Nanobody changes against a Bacillota protein arginine phosphatase

The starting design was a 116-residue nanobody (VHH) that set all three of its CDR loops against a low molecular weight protein arginine phosphatase from a Bacillota bacterium. All structures and binding outcomes described here were computed, not measured. Residues are numbered sequentially along each chain, not by an antibody scheme.

Target sequence: MRKILMVCTGNTCRSAMAAALFKKYAAERQIEVMVDSAGLHAFGSEPASPQAQTVMQEHGIDLSGHRSKQVDFDLLDQYDLILTMTQDHKRYILNLRPDLANKVFLIKEFAYQERQETNPLNEKMNKADSDVSDPFGQSVAVYHRTATELLQAIEAILDAWQ

Starting design: QVQLVESGGGLVQPRGSLRLSCAASGFTLWPISMSWYRQAPGKEREMVSTIRSGGKRINYSDSVKGRFTISRDNAKNTVYLHMNSLKPEDTAVYYCNAKSFGLNPWGQGTQVTVSS

Modelled complex:
């Protein structure tokens, strides 16, 4: 069974929602994966933000059991794929573990490349659009937009894996 | 070191068959869509076939559909292109590409020549 890690800063917003959405929609497609999440600067054992819990409930997902955890860089080898929310997250991981360059990707860029069925020349995603917006400290409406952004990327990835 | 190595090319008569291999090293193919491209002398590089990571979603260009078969073996970290009913028009250098991988790697290519 393939193991996937979603990474953001605090593991209470973006990566918590990304893991939950990925798990749900992979199961609906009968794609067997193990999805985990962690943060680069997590306090540990924090619940997902109330706004993330609210938005996930709208997707039929109970996120109340989520507890944040710090990325353990020595244990990253157990994952087959590591998906980060921003380019800075990716750079941070690869500065400490450059040997993992072949399995650490920015989620929106990874999804963009999987969406490209016929483009032979490796057309790149616009850099300004490649990060998942950070909703921290903002309204439920902002979290909803972040979740929509994540779901669009996740659906493209899962469709490629069918 | 990330590498893609194509092999299996050669000189073949019309209506003959060849199997091309693309061996990946330094990374795992599993999460990544893979493609074969070809470039004939004086022509632009063109897509031949694409296979998604699950191995079930496959696209072929119209010029090869029904004659070529792409496959992947994740255990061997290799992608194949089985070419049947070869025509002189199939003469080209064939390249493997790991499009979804962030390094945008191209293989060195393998020459296929279909003599008349």
């Amino acid at each position: 069974m393939r193991k996937i890690l979603m990474v953001c800063t605090g593991n209470t917003c973006r990566s918590a929602m990304a893991a939950a959405l990925f798990k749900k929609y992979a199961a609906e497609r009968q794609i067997e994966v193990m999805v985990d999440s962690a943060g680069l600067h997590a306090f540990g054992s924090e619940p997902a933000s109330p706004q993330a819990q609210t938005v996930m409930q709208e997707h039929g997902i109970d996120l109340s059991g989520h507890r944040s955890k710090q990325v353990d860089f020595d244990l990253l080898d157990q994952y087959d794929l590591i998906l980060t929310m921003t380019q800075d997250h990716k750079r941070y991981i690869l500065n400490l573990r450059p040997d993992l360059a072949n399995k650490v990707f920015l989620i929106k860029e990874f999804a963009y490349q999987e969406r490209q069925e016929t483009n032979p020349l490796n057309e790149k995603m616009n850099k300004a659009d490649s990060d998942v917006s950070d909703p921290f400290g903002q309204s439920v409406a902002v979290y909803h937009r972040t979740a929509t952004e994540l779901l669009q990327a996740i659906e493209a990835i899962l469709d490629a894996w069918q | 070191q990330v590498q893609l190595v194509e092999s299996g090319g050669g000189l073949v008569q019309p209506r003959g068959s060849l199997r091309l291999s693309c061996a990946a090293s330094g990374f795992t193919l599993w999460p990544i869509s893979m493609s074969w491209y070809r470039q004939a002398p004086g022509k632009e590089r063109e897509m031949v076939s694409t296979i998604r990571s699950g191995g079930k979603r496959i696209n072929y260009s119209d010029s090869v559909k029904g004659r070529f078969t792409i496959s992947r073996d994740n255990a061997k970290n290799t992608v194949y292109l089985h070419m049947n009913s070869l025509k002189p028009e199939d003469t080209a250098v064939y390249y493997c590409n790991a499009k979804s991988f962030g390094l945008n790697p191209w293989g060195q290519g393998t020459q296929v020549t279909v003599s008349s």

In CDR1, Gly26 and Phe27 met target Asn102, while Trp30 lay against target Arg2, Asp80 and Trp161. In CDR2, Arg52 and Arg57 formed salt bridges with target Glu117. In CDR3, Phe101 rested on target Ala101, Asn102 and Phe105. Each loop also hydrogen-bonded to target Glu114. Every mutant was made from, and compared with, the best design so far, called the template.

With S53R in CDR2, predicted binding was compromised. Ser53 had hydrogen-bonded to target Trp161, and the mutant could not be placed reliably. Arginine may have been too long for a site that suited a small hydroxyl group.

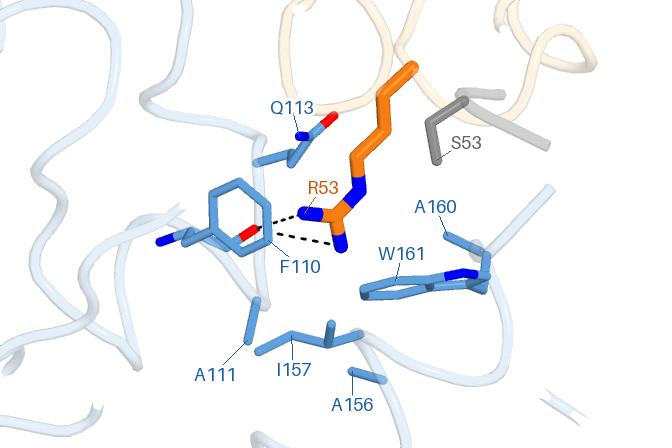
S53R near target Phe110, Ala160 and Trp161, with the old side chain gray, the new one orange and target residues blue. Throughout, dashed lines are the polar contacts of just the one model drawn; some don't hold up in repeat predictions, and the text doesn't count them.

For S33V in CDR1, the computed effect was a decrease in binding. Ser33 had bonded to target Glu114 through both backbone and side chain. Valine lacks the hydroxyl, which may explain why the mutant's pose was uncertain.

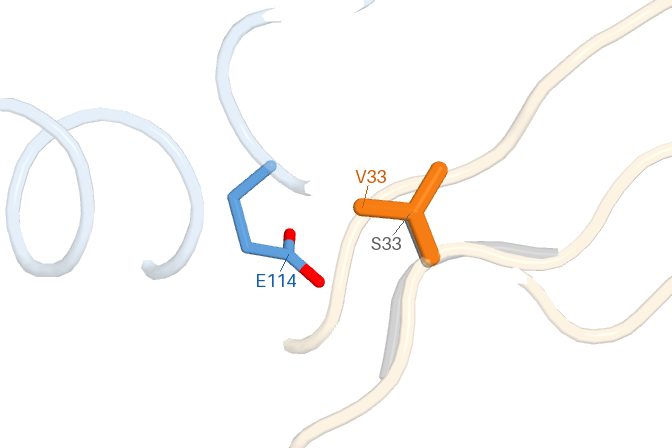
S33V laid onto the template's pose, beside target Glu114.

The G26F mutant was expected to bind on par with the template, which was retained. The hydrogen bond from this CDR1 position to target Asn102 used the backbone and survived, while the ring found no partner. Binder Gly54 gained a backbone bond to target Ala160, without evident benefit.

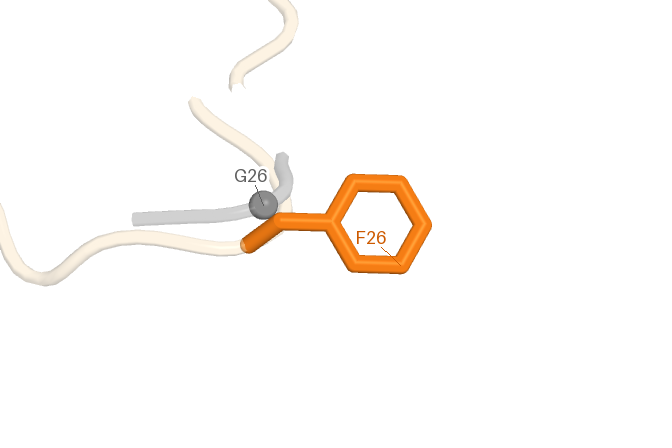
G26F, with no target residue close enough to draw.

With W30N, modelled binding suffered, and no dependable pose emerged. A small amide probably could not replace the broad ring that had covered target Arg2, Asp80 and Trp161.

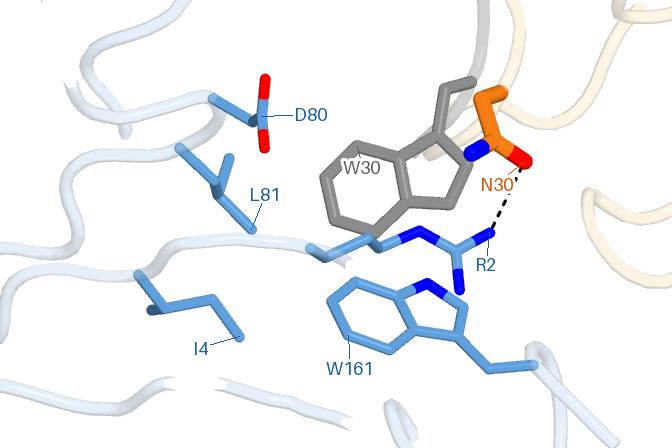
W30N with target Arg2, Asp80, Leu81 and Trp161.

For G102N in CDR3, the prediction was an increase in binding, and this mutant became the template. Glycine had only grazed target Lys124. Asparagine hydrogen-bonded to target Lys90 and the backbone of target Ala101 and Val104, so its amide, both donor and acceptor, plausibly anchored the loop. The pose shifted, bringing binder Trp30 onto target Leu81 and binder Pro31 onto target Phe110, while binder Gly26, Ser33 and Lys99 gave up hydrogen bonds.

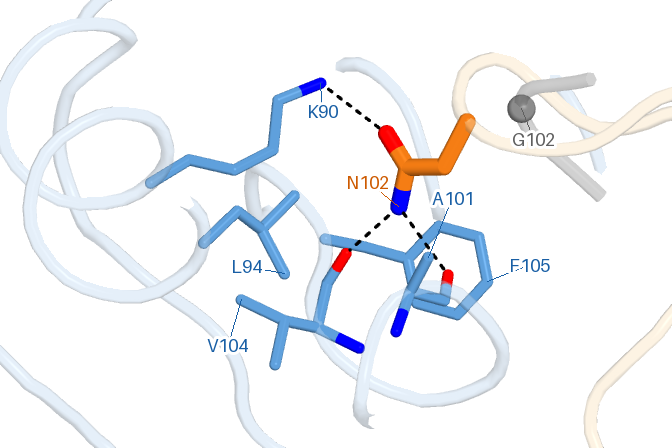
G102N with target Lys90, Ala101 and Val104.

The G54L mutant was predicted to bind more weakly than this template. Leucine rested against target Trp161, which the CDR2 glycine had hardly reached. That added contact did not explain the decline.

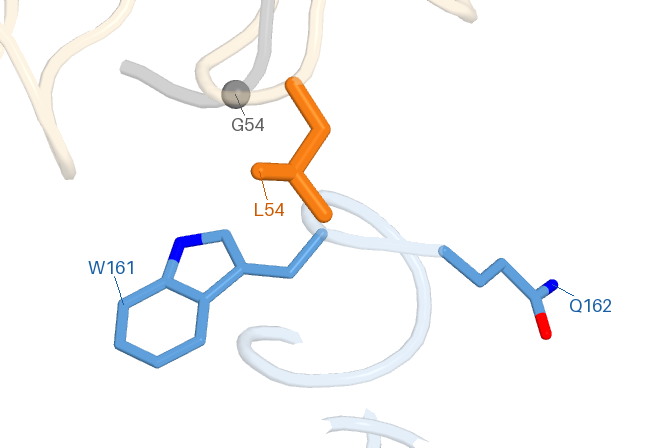
G54L with target Trp161 and Gln162.

With P31I in CDR1, computed binding was impaired, and the mutant's placement was unclear. Proline had sat against target Leu81 and Phe110. Isoleucine is also hydrophobic, so the missing feature was probably proline's compact shape or its restraint on the backbone.

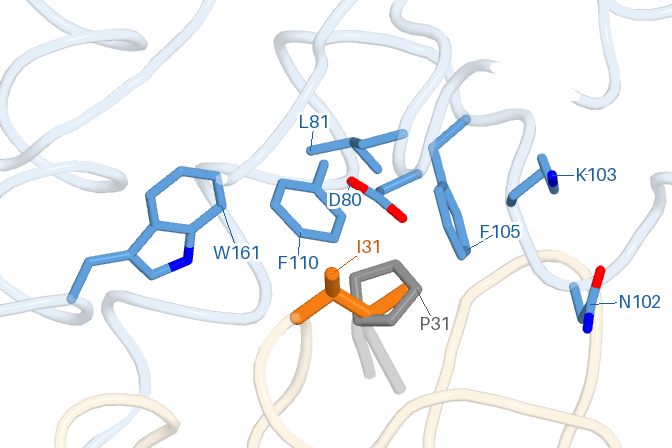
P31I with target Leu81, Phe105 and Phe110.

For W30F, the modelled result was a gain in binding, and the change was carried forward. Phenylalanine kept the contacts with target Arg2, Asp80 and Trp161 but let go of Leu81, and the smaller ring may have fitted more easily. Elsewhere, binder Arg57 gained a hydrogen bond to the backbone of target Glu114, and binder Lys56 left target Gln162.

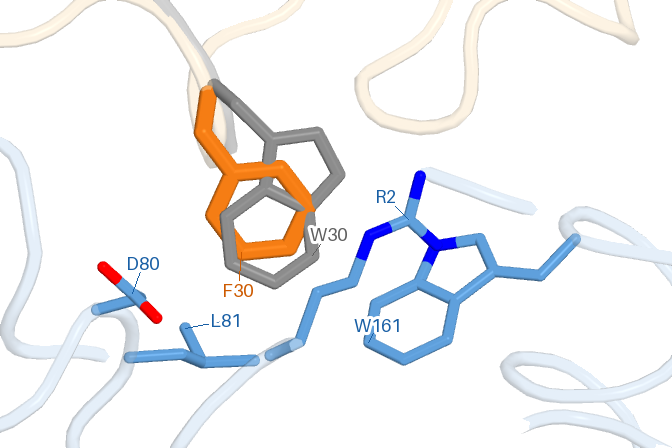
W30F with target Arg2, Asp80, Leu81 and Trp161.

The T28I mutant was expected to bind far more weakly than the W30F/G102N template, and it gave no trustworthy pose. Thr28 in CDR1 had made a backbone hydrogen bond to target Asn102. Isoleucine could in principle keep that bond, but a larger, nonpolar side chain probably suited these polar surroundings poorly.

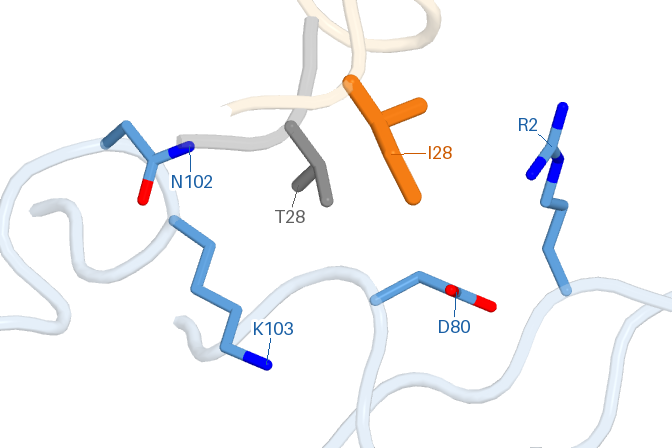
T28I with target Arg2, Asp80, Asn102 and Lys103.

With N104G in CDR3, predicted binding was reduced. Neither residue touched the target consistently, although binder Phe101 replaced binder Leu103 against target Asn102. The effect was presumably indirect, perhaps through a more flexible loop.

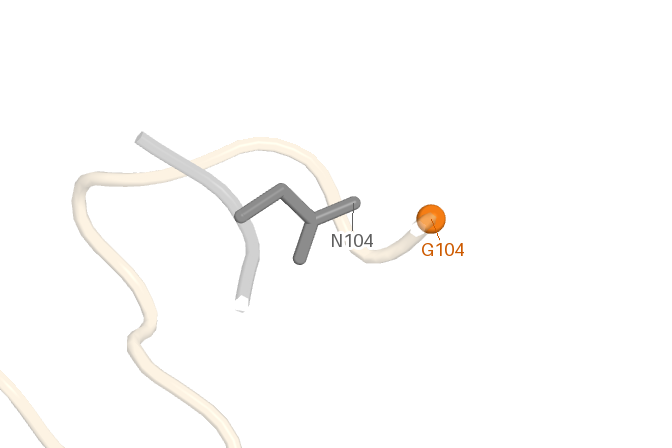
N104G, with the template laid onto the new pose and no target residue close enough to draw.

For I32F in CDR1, the computed effect was a large drop in binding. Phenylalanine kept isoleucine's contact with target Asn102 and also reached target Phe105. However, binder Thr28 and Arg57 lost their hydrogen bonds to target Asn102 and Glu114, respectively, and binder Pro31 left target Lys103. The ring seems to have made room by displacing its neighbours.

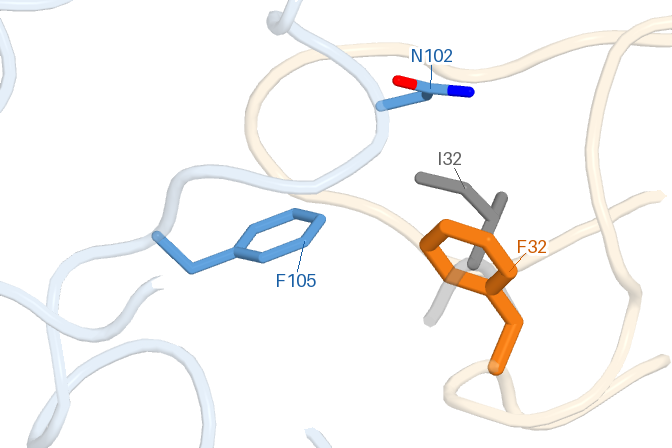
I32F with target Asn102 and Phe105.

The P31I mutant, now made alongside Phe30, was predicted to bind far more weakly than the template. Here proline had lain against target Lys103 and Phe105, and isoleucine again left the pose unresolved. The smaller neighbouring ring had not made proline replaceable.

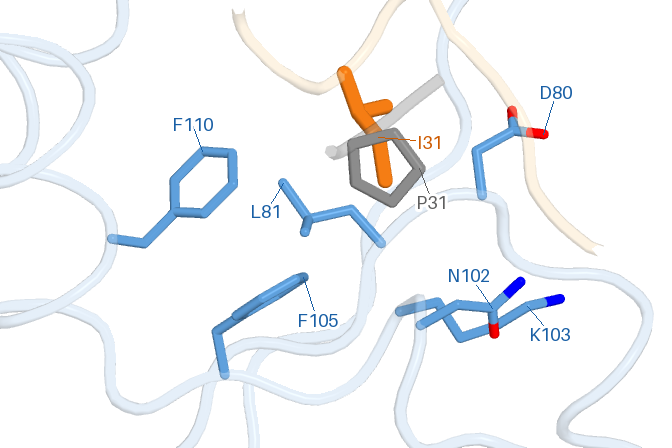
P31I with target Leu81, Lys103 and Phe105.

With R57Q in CDR2, modelled binding was compromised. Glutamine stayed against target Ala160 but lost the hydrogen bond to the backbone of target Glu114. Arginine's reach probably mattered, and its positive charge may also have suited this acidic stretch.

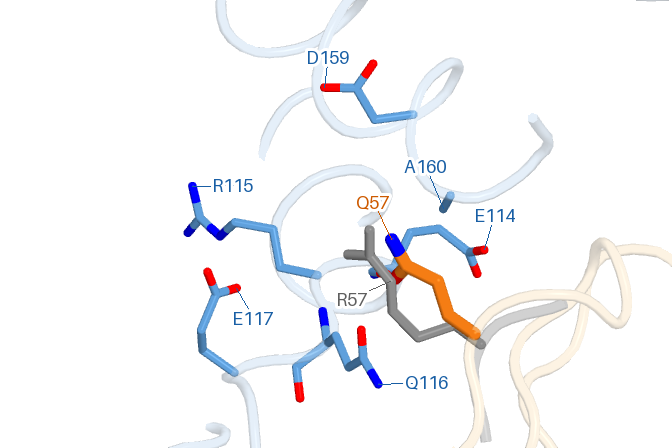
R57Q with target Glu114, Glu117, Asp159 and Ala160.

For K99N in CDR3, the prediction was an increase in binding, and the change joined the template. Lysine had only brushed target Gln113, Pro120 and Leu121. Asparagine made a backbone hydrogen bond to target Gln113, which binder Phe101 now touched too. Shedding a long, little-used side chain may have let the loop settle closer.

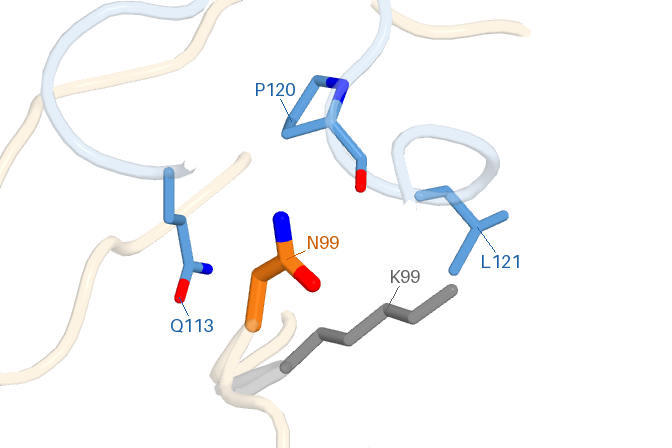
K99N with target Gln113, Pro120 and Leu121.

The N99D mutant was expected to bind about as well as the template, so Asn99 stayed. Aspartate traded the bond to target Gln113 for contact with target Pro120. Binder Met47 reached target Asn119, while binder Ser100 and Leu103 lost contacts. The tie suggested that shortness mattered more here than the amide itself.

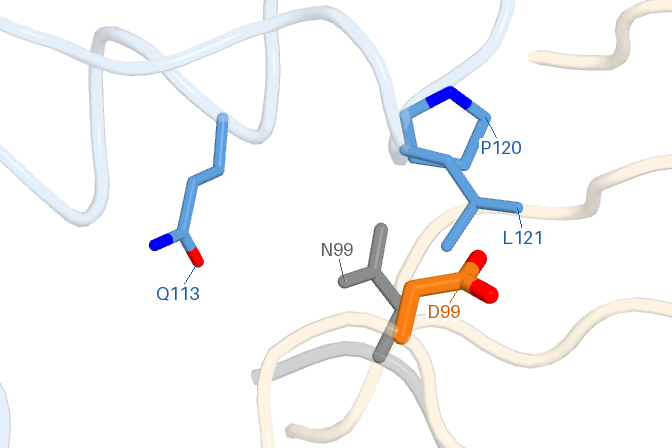
N99D with target Gln113, Pro120 and Leu121.

With P31L, computed binding was severely weakened. Proline had nestled among target Leu81, Lys103, Phe105 and Phe110. In a shifted pose, leucine instead met target Arg2, Asp80 and Trp161, the patch used by binder Phe30. That ring lost target Trp161, and binder Thr28 and Ile32 lost their contacts with target Asn102. New hydrogen bonds from binder Ser33 and Ser53 apparently could not compensate.

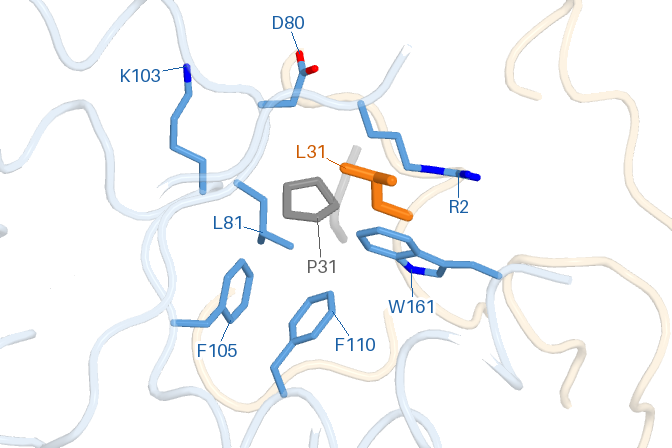
P31L with target Arg2, Asp80, Leu81, Phe110 and Trp161.

For G54L, repeated on the W30F/K99N/G102N template, the modelled result was a rise in binding, and the change was kept. Leucine again turned a glancing contact with target Trp161 into a firm one. Binder Pro31 gained a backbone hydrogen bond to target Gln113 as binder Phe101 moved off it. Since the same change had been unfavourable earlier, its value probably depended on W30F, K99N or both.

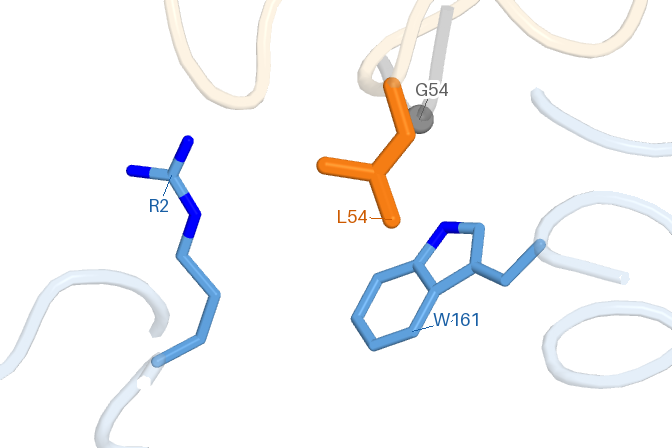
G54L with target Arg2 and Trp161.

The F30W mutant, a return to the starting residue, was predicted to bind far more weakly than the template. Tryptophan regained target Leu81, and binder Lys56 and Asn59 added contacts. However, binder Thr28, Pro31 and Arg57 lost hydrogen bonds to target Asn102, Gln113 and Glu114, respectively. The larger ring probably pushed the surrounding interface out of alignment.

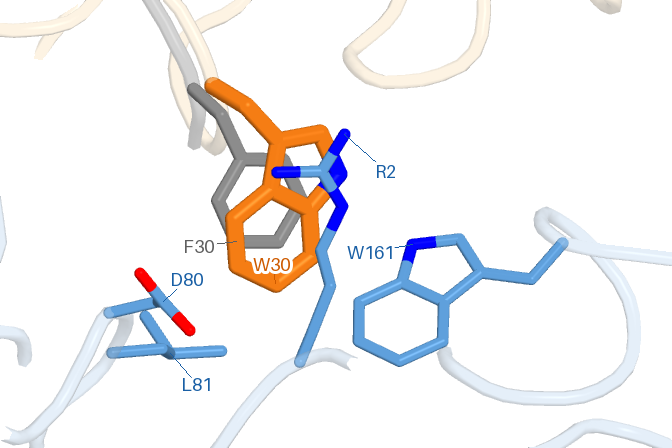
F30W with target Arg2, Asp80, Leu81 and Trp161.

The best design overall was W30F/G54L/K99N/G102N. It was predicted to bind far better than the starting design, and its interface was modelled with confidence.

Final design: QVQLVESGGGLVQPRGSLRLSCAASGFTLFPISMSWYRQAPGKEREMVSTIRSLGKRINYSDSVKGRFTISRDNAKNTVYLHMNSLKPEDTAVYYCNANSFNLNPWGQGTQVTVSS

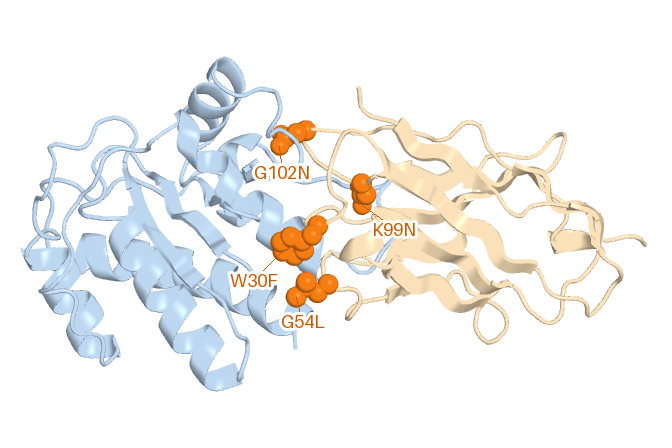
The final complex, with the target pale blue, the binder pale orange and the W30F/G54L/K99N/G102N side chains as orange spheres.

Against this target, the predictions favored a closely fitted CDR1. Binder position 30 needed an aromatic ring on target Arg2, Asp80 and Trp161, with phenylalanine preferred to tryptophan. Position 31 called for proline against the largely hydrophobic patch of target Leu81, Phe105 and Phe110. Around them, binder Thr28 and Ile32 held target Asn102, and serine was preferred to valine at 33.

In CDR2, they favored a small polar residue at 53 and a long arginine at 57, both hydrogen-bonding to target Glu114 in the final model. Leucine at 54, on target Trp161, helped only in the later template. In CDR3, they favored a short polar residue at 99 and an asparagine at 102 to engage target Lys90 and the nearby backbone.

The changes to avoid were nonpolar replacements for the hydroxyl residues at binder positions 28 and 33, isoleucine or leucine at 31, glycine at 104, and extra bulk at 30, 32 or 53. At 30 and 32, larger rings touched more of the target but cost hydrogen bonds elsewhere and lowered predicted binding.